Client: The target is regulatory protein Spx from Limosilactobacillus: MVNLFFHTNDPSKRKAVQWLTQHGITVSQRNIEKEPLTTPEILDLLALSTDGTDDLISKRSHDTKALQMDARNLTINQLAQAIEKSPHILRNPIIFNDHKMVTGFDQEKMGVFISKHQRRLELNRLLANLKKGTPQVQTELI

The starting nanobody, numbered sequentially along its chain: QVQLQESGGGLVQAGGSLRLSCAASGNILSGNLMGWYRQAPGKEREFVAAIAGKNFTLYADSVKGRFTISRDNAKNTVYLQMNSLKPEDTAVYYCASKRPRYWGQGTQVTVSS

Predicted complex (target, then binder):
């Protein structure tokens, strides 16, 4: 199971949900405009990050540019307040489990959510399809 | 298994400085959020500072500009430099990791007026 936080139902969010569903991964979706992130949740996401707020905050969004914010200089309370007031400063979507996080949709990075068990099942399906003479095709994601 | 050990606490006069250290056993600093928390008597434990990634740092309002978190990956150690100390900074200070979550034993900091 994977969690997906989003503020906008944009193409990246829709592609991410489609990708997870097509790979048989249960996704728990949360609209963070309706149910805002709490401070503990922001710290949990930062703990999954490689580069801290650079992984969470979109430098390219209109709201980030309009605020002229440097997320690296904010306190935890200032960061939480900025996200609550302007959720669109966040990268969209934020996709994570207990160990891994991907922000935005990047098909090459999404593989971190595929378990070793699922990879073995996909190999077994490929072998079964070769015996039938008709390959099973998952063209829209691979 | 990871253990965290704090050191550097003590008694200091208001306006003084202390440097806390958190030595980690095992390779926990890379890819983790390491933090300092504190708990004064009769109060809930509160966030003080965190360090993650290459150089991402995050502070509580009450310490921003006075405290500096840093790390030395070669020594597997996280530091908290505490300047301009106030009596309200008196607490037990804990080092913690987030993934997996471990807590140190704590080190007492006492700031006298």
């Amino acid at each position: 199971m994977v969690n997906l936080f989003f503020h906008t139902n944009d193409p990246s969010k829709r592609k991410a949900v489609q990708w997870l569903t097509q790979h048989g991964i249960t996704v728990s979706q949360r609209n963070i405009e309706k149910e805002p992130l709490t401070t503990p949740e922001i710290l949990d996401l930062l703990a999954l990050s490689t580069d801290g707020t650079d992984d969470l905050i979109s430098k390219r969004s209109h709201d980030t540019k309009a605020l002229q914010m440097d997320a690296r200089n904010l306190t935890i309370n200032q960061l939480a307040q900025a996200i609550e007031k302007s959720p669109h400063i966040l990268r969209n979507p934020i996709i994570f489990n207990d160990h891994k996080m991907v922000t935005g949709f990047d098909q090459e990075k999404m593989g971190v959510f595929i378990s070793k068990h699922q990879r073995r099942l996909e190999l077994n399906r490929l072998l079964a399809n070769l015996k039938k003479g008709t390959p099973q095709v998952q063209t829209e994601l691979i | 298994q990871v253990q965290l050990q704090e050191s550097g606490g003590g008694l200091v006069q208001a306006g003084g400085s202390l440097r806390l250290s958190c030595a980690a056993s095992g390779n926990i600093l890379s890819g983790n959020l390491m933090g300092w928390y504190r708990q004064a008597p009769g109060k809930e434990r509160e966030f003080v500072a965190a360090i993650a990634g290459k150089n991402f740092t995050l502070y509580a309002d009450s310490v921003k500009g006075r405290f500096t978190i840093s790390r030395d990956n070669a020594k597997n150690t996280v530091y908290l430099q505490m300047n301009s100390l106030k009596p309200e900074d008196t607490a037990v200070y804990y080092c913690a990791s987030k993934r997996p979550r471990y807590w140190g034993q704590g080190t007492q900091v006492t700031v006298s007026s």

Consultant: All structures and outcomes here are computed, and none has experimental support.

Client: What does R99→N + R101→P do in the nanobody's CDR3?

Consultant: R99 rests against target L48, while R101 grazes target D44. Predicted affinity is far lower. The variant has no reliable placement, so the contacts cannot single out either replacement.

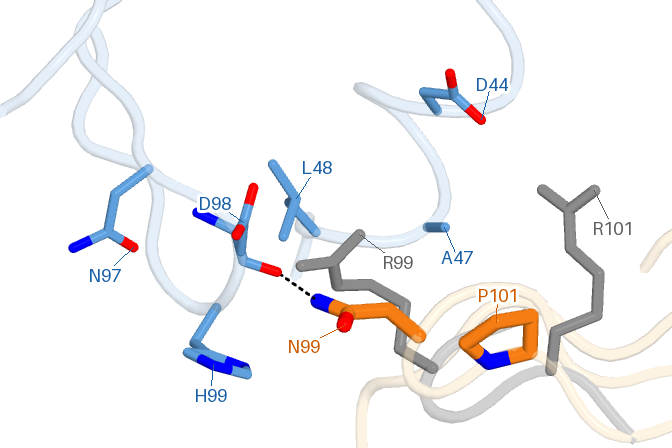
R99→N + R101→P near target D44 and L48, with old side chains gray, new ones orange and target residues blue. These views use one predicted model apiece and draw its polar contacts as dashes; the text goes by what most predictions agree on, which may be fewer bonds.

Client: What about L33→K + L58→D?

Consultant: L33 in CDR1 contacts target L46 and A47; L58 in CDR2 contacts target T75 and I76. The predicted effect is strongly negative, with no dependable pose. Burying charges against these largely nonpolar surfaces is probably costly.

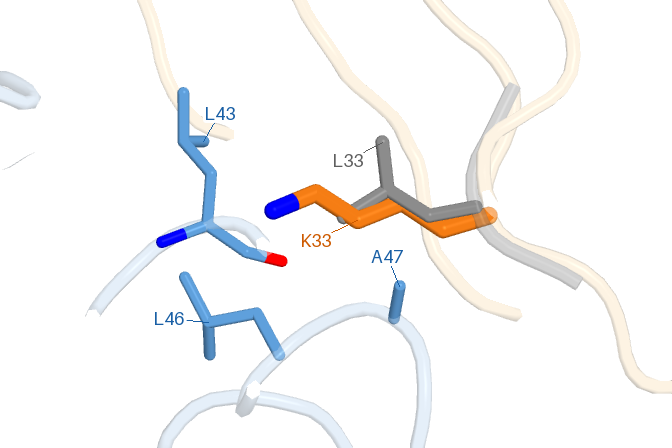
L33→K, overlaid on the earlier pose, beside target L46 and A47.

Client: And G53→L + L58→F + Y59→L, all in CDR2?

Consultant: G53 skims target T50, L58 meets target T75 and I76, and Y59 shares a backbone hydrogen bond with that I76. This variant underperforms badly in silico. Its position is uncertain; added bulk may crowd the interface.

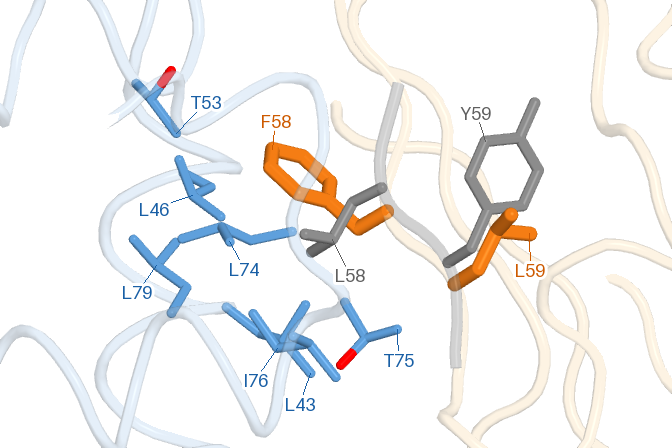
L58→F + Y59→L near target L74, T75 and I76.

Client: How does A52→Q + K54→G fare?

Consultant: In CDR2, A52 has no consistent contact and K54 only brushes target T50. Predicted affinity is much lower. No trustworthy pose emerges, and the sparse original contacts do not explain why.

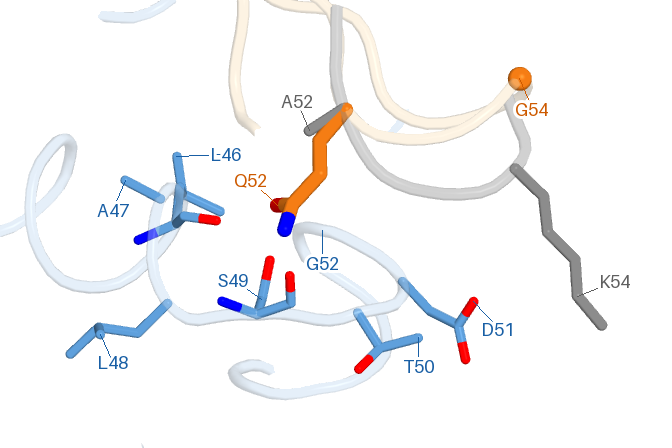
A52→Q + K54→G, overlaid on the earlier pose, near target L46 and T50.

Client: What happens with L33→F + A52→Q + K98→G?

Consultant: L33 touches target L46 and A47, A52 lacks a partner, and K98 lies against target A47 and salt-bridges target D44. Predicted affinity is far higher, and this becomes the working design.

The pose shifts. F33 keeps the leucine's partners, Q52 hydrogen-bonds to the target's L46 backbone and packs against its G52 and T53, and G98 gives up the salt bridge. Binder L58 gains target L74 and L79. Closer packing may outweigh the lost charge pair, but the credit is shared: A52→Q also appears in the previous variant.

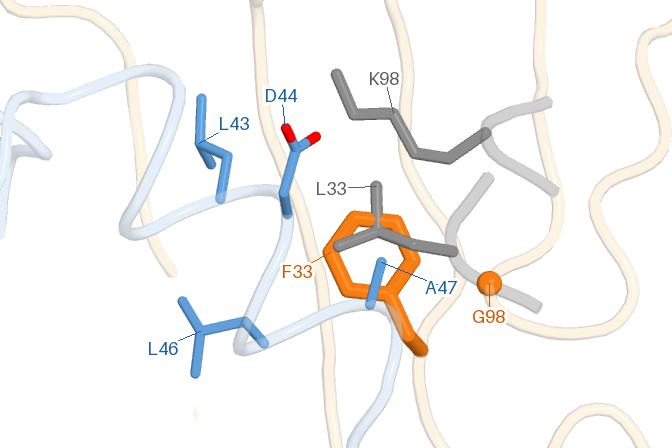
L33→F + K98→G beside target D44, L46 and A47.

Client: From there, what does Q52→L + F56→Y do?

Consultant: Q52 holds that bond to target L46, and F56 in CDR2 contacts target L46, T53 and L74. The predicted effect is negative. In a shifted pose, L52 touches only target G52, and Y56 meets target G52 and T53. Leucine cannot supply glutamine's side-chain hydrogen bond, which may contribute.

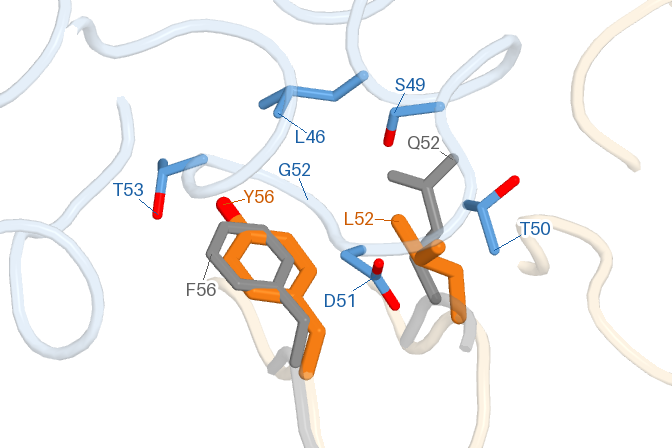
Q52→L + F56→Y near target L46, G52 and T53, with the old binder overlaid on the new pose.

Client: And S30→N + G31→F + F56→K?

Consultant: In CDR1, S30 has no steady partner and G31 grazes target T50; F56 covers target L46, T53 and L74. The variant underperforms by a wide margin in silico. N30 and F31 find no lasting contact. K56 salt-bridges target D54, which apparently cannot compensate for the lost aromatic packing.

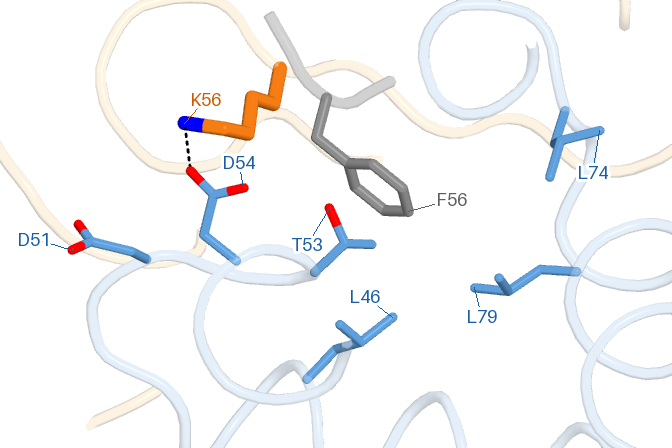
F56→K near target L46, T53, D54 and L74.

Client: What about G53→T + F56→V + Y59→H?

Consultant: G53 brushes target G52, F56 sits against target L46, T53 and L74, and Y59 forms backbone bonds with target L74 and I76. Predicted affinity is sharply lower. The nanobody docks differently: its T53 and V56 lack steady contacts, and its H59 bonds through backbone to target N77. Valine may be too short to replace the ring.

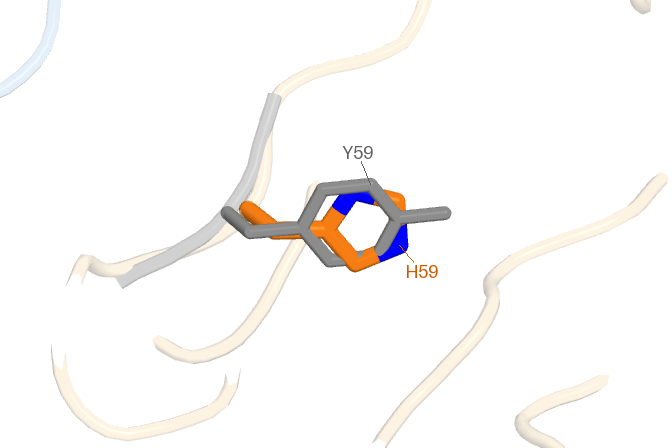
Y59→H, with the old binder overlaid on the new pose and no target residue close enough to draw.

Client: How about F33→W + N55→F?

Consultant: F33 lies on target L46 and A47, while N55 in CDR2 has no regular contact. The predicted effect is heavily negative, and the placement is unresolved. Tryptophan may be oversized here, though F55 could also be responsible.

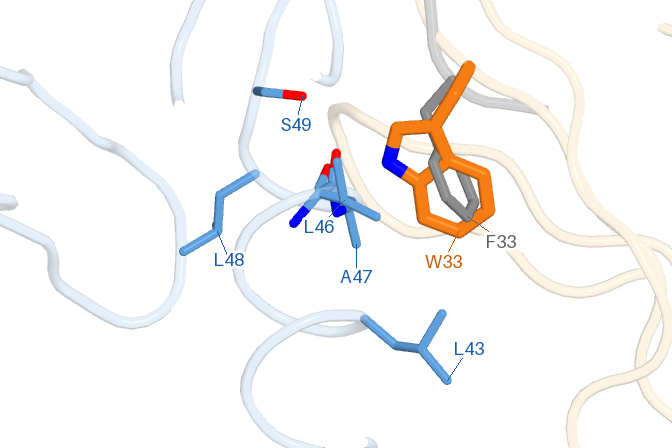
F33→W beside target L43, L46 and A47.

Client: And T57→M + R99→N?

Consultant: T57 in CDR2 skims target A71, R72 and L74. R99 contacts target L48 and H99, and shares a backbone bond with target A47. Predicted affinity is essentially unchanged, so the working design stays. M57 reaches target R72, while N99 keeps the A47 and L48 contacts and bonds to the target's H99 backbone. Arginine seems dispensable here, perhaps because the A47 bond needs only main chain.

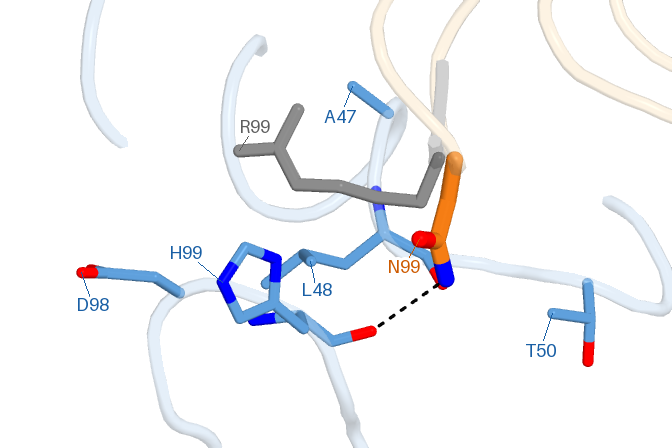
R99→N near target A47, L48 and H99.

Client: What does L58→F + G98→D give?

Consultant: L58 nestles among target L74, T75, I76 and L79; G98 just reaches target A47. This variant underperforms in silico. The pose moves, F58 contacts only target L46, and binder D98 approaches target D44. Poorer shape matching and repulsion between the acids are both plausible causes.

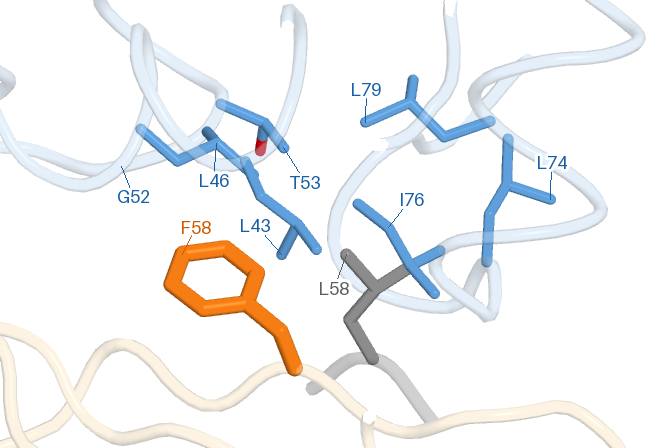
L58→F near target L46, L74, I76 and L79.

Client: What about G31→K + T57→R?

Consultant: G31 lightly touches target T50, and T57 does the same to target A71, R72 and L74. Predicted affinity is higher, making this the working design. K31 salt-bridges target D51 and forms a backbone bond with target G52, and binder N55 gains target D70. R57 only brushes target N73 and L74, so lysine pairing with the acidic loop is the likelier explanation, although neither replacement appears alone.

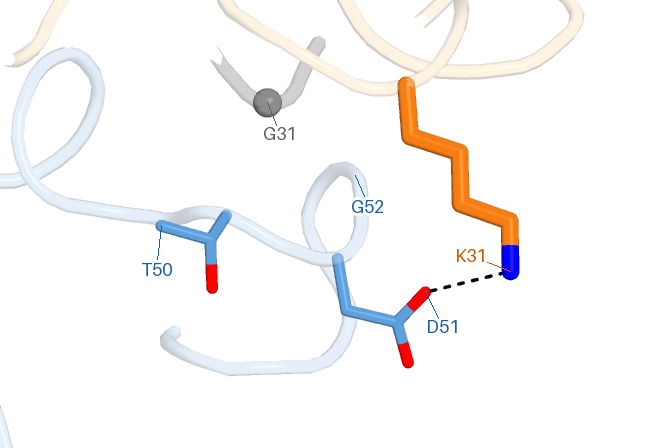
G31→K beside target T50, D51 and G52, with the old binder overlaid on the new pose.

Client: And G98→Y + R99→Y?

Consultant: G98 grazes target A47. R99 rests on target L48 and bonds to the backbones of target A47 and D98. The predicted effect is strongly negative. Y98 contacts target L46 and A47, and Y99 target L48 and T50, but the backbone bonds of binder positions 31, 52 and 99 disappear. The rings may displace their neighbors.

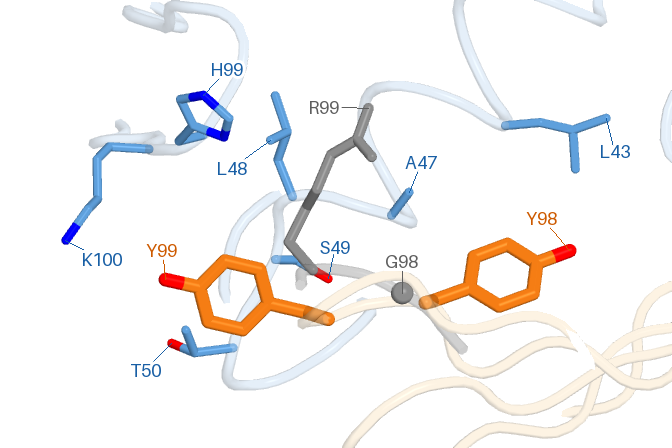
G98→Y + R99→Y near target A47, L48 and T50.

Client: How does K31→R + N55→E + L58→D fare?

Consultant: K31 pairs with target D51, N55 touches target D70, and L58 fills the patch from target L74 to L79. Predicted affinity is far lower, with no credible pose. An acid at 58 again faces nonpolar residues, and E55 might repel target D70.

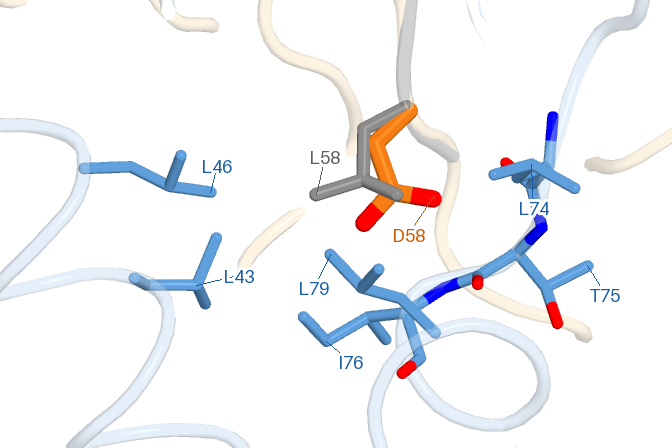
L58→D, overlaid on the earlier pose, near target L74, I76 and L79.

Client: And F33→G + R57→S?

Consultant: F33 covers target L46 and A47, whereas R57 only skims target N73 and L74. The variant underperforms severely in silico. Its placement is unreliable, but removing the ring probably leaves a gap against the target helix.

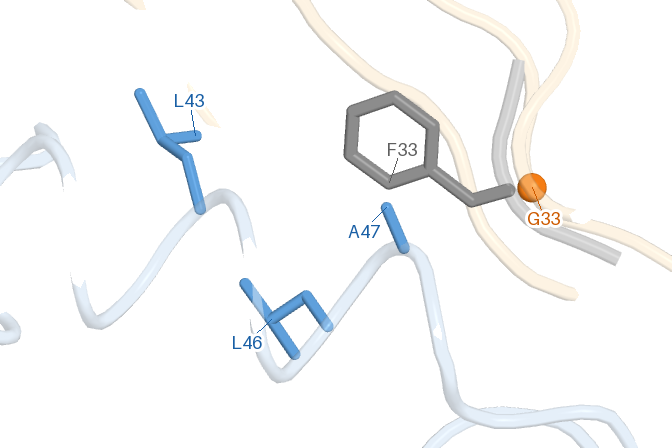
F33→G, overlaid on the earlier pose, beside target L46 and A47.

Client: What about K31→Y + F33→D?

Consultant: K31 engages target D51 and G52, and F33 target L46 and A47. The predicted effect is large and negative. In a shifted pose, Y31 has no steady partner and D33 merely grazes target G52. Losing both the salt bridge and the hydrophobic cover likely explains it.

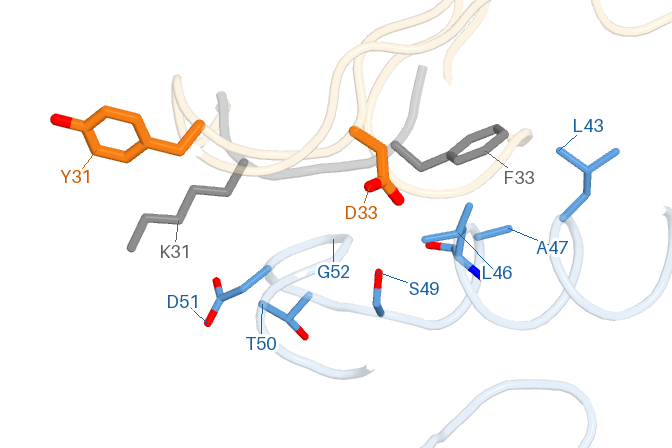
K31→Y + F33→D near target L46, A47 and D51.

Client: And F33→R + N55→D + G98→F?

Consultant: F33 sits on target L46 and A47, N55 meets target D70, and G98 brushes target A47. Predicted affinity is much lower, and no pose is convincing. Charge on a nonpolar patch, neighboring acids or crowding at 98 could each contribute.

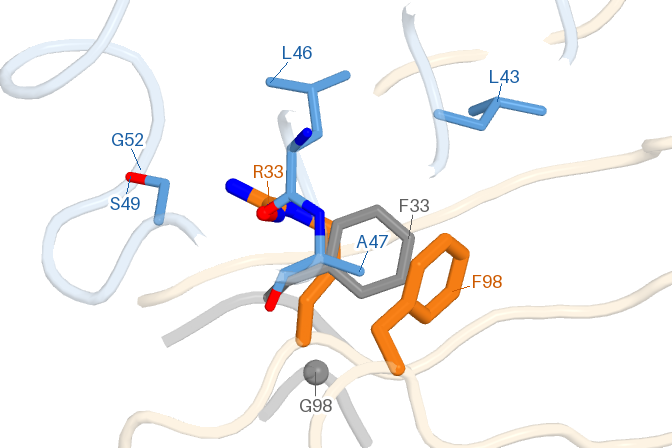
F33→R + G98→F beside target L43, L46 and A47.

Client: What does Q52→I + G53→Y do?

Consultant: Q52 bonds to the target's L46 backbone and contacts its G52 and T53; binder G53 skims target G52. This underperforms in silico. I52 only grazes target L46 and S49, and Y53 target T50. As with leucine at 52, the hydrogen bond goes, which may loosen the fit.

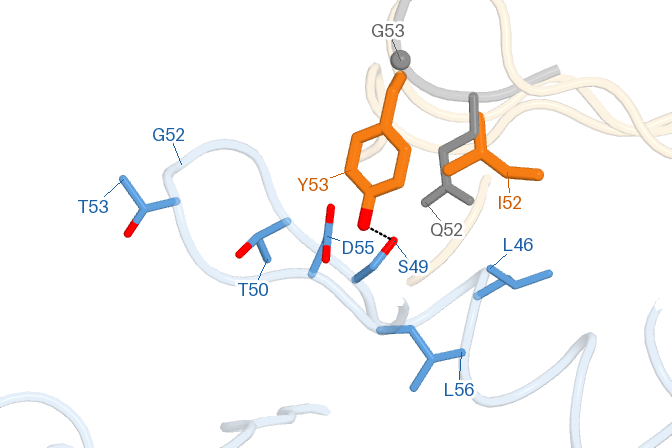
Q52→I + G53→Y near target L46, S49 and T50.

Client: Which design comes out best, and what does this target want?

Consultant: The working design, carrying G31→K + L33→F + A52→Q + T57→R + K98→G, has far higher predicted affinity than the start and a confidently modelled interface: QVQLQESGGGLVQAGGSLRLSCAASGNILSKNFMGWYRQAPGKEREFVAAIQGKNFRLYADSVKGRFTISRDNAKNTVYLQMNSLKPEDTAVYYCASGRPRYWGQGTQVTVSS

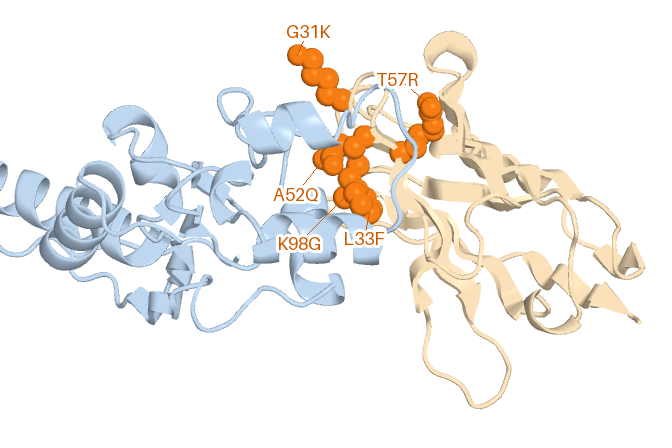
The final complex, target pale blue and binder pale orange, with changed side chains as orange spheres.

Consultant: Since replacements come in groups, individual preferences are inferences. The predictions favor a hydrophobic center: phenylalanine at binder 33 against target L46 and A47, phenylalanine at 56 against target L46, T53 and M69, and leucine at 58 among target L74, I76 and L79. Framework F47, never varied, covers target L43 and I76.

Around that center, they favor glutamine at binder 52 to bond with the target's L46 backbone, lysine at 31 facing target D51, and glycine at 53 and 98. Binder Y59 pairs its backbone with target L74 and I76, and framework D61 bonds to target T75 and N77. Binder positions 57 and 99 appear more tolerant.

The predictions disfavor charges at binder 33, 56 or 58, tryptophan or glycine at 33, phenylalanine at 58, nonpolar side chains at 52, bulk at 53 or 98, and acids facing target D44 or D70.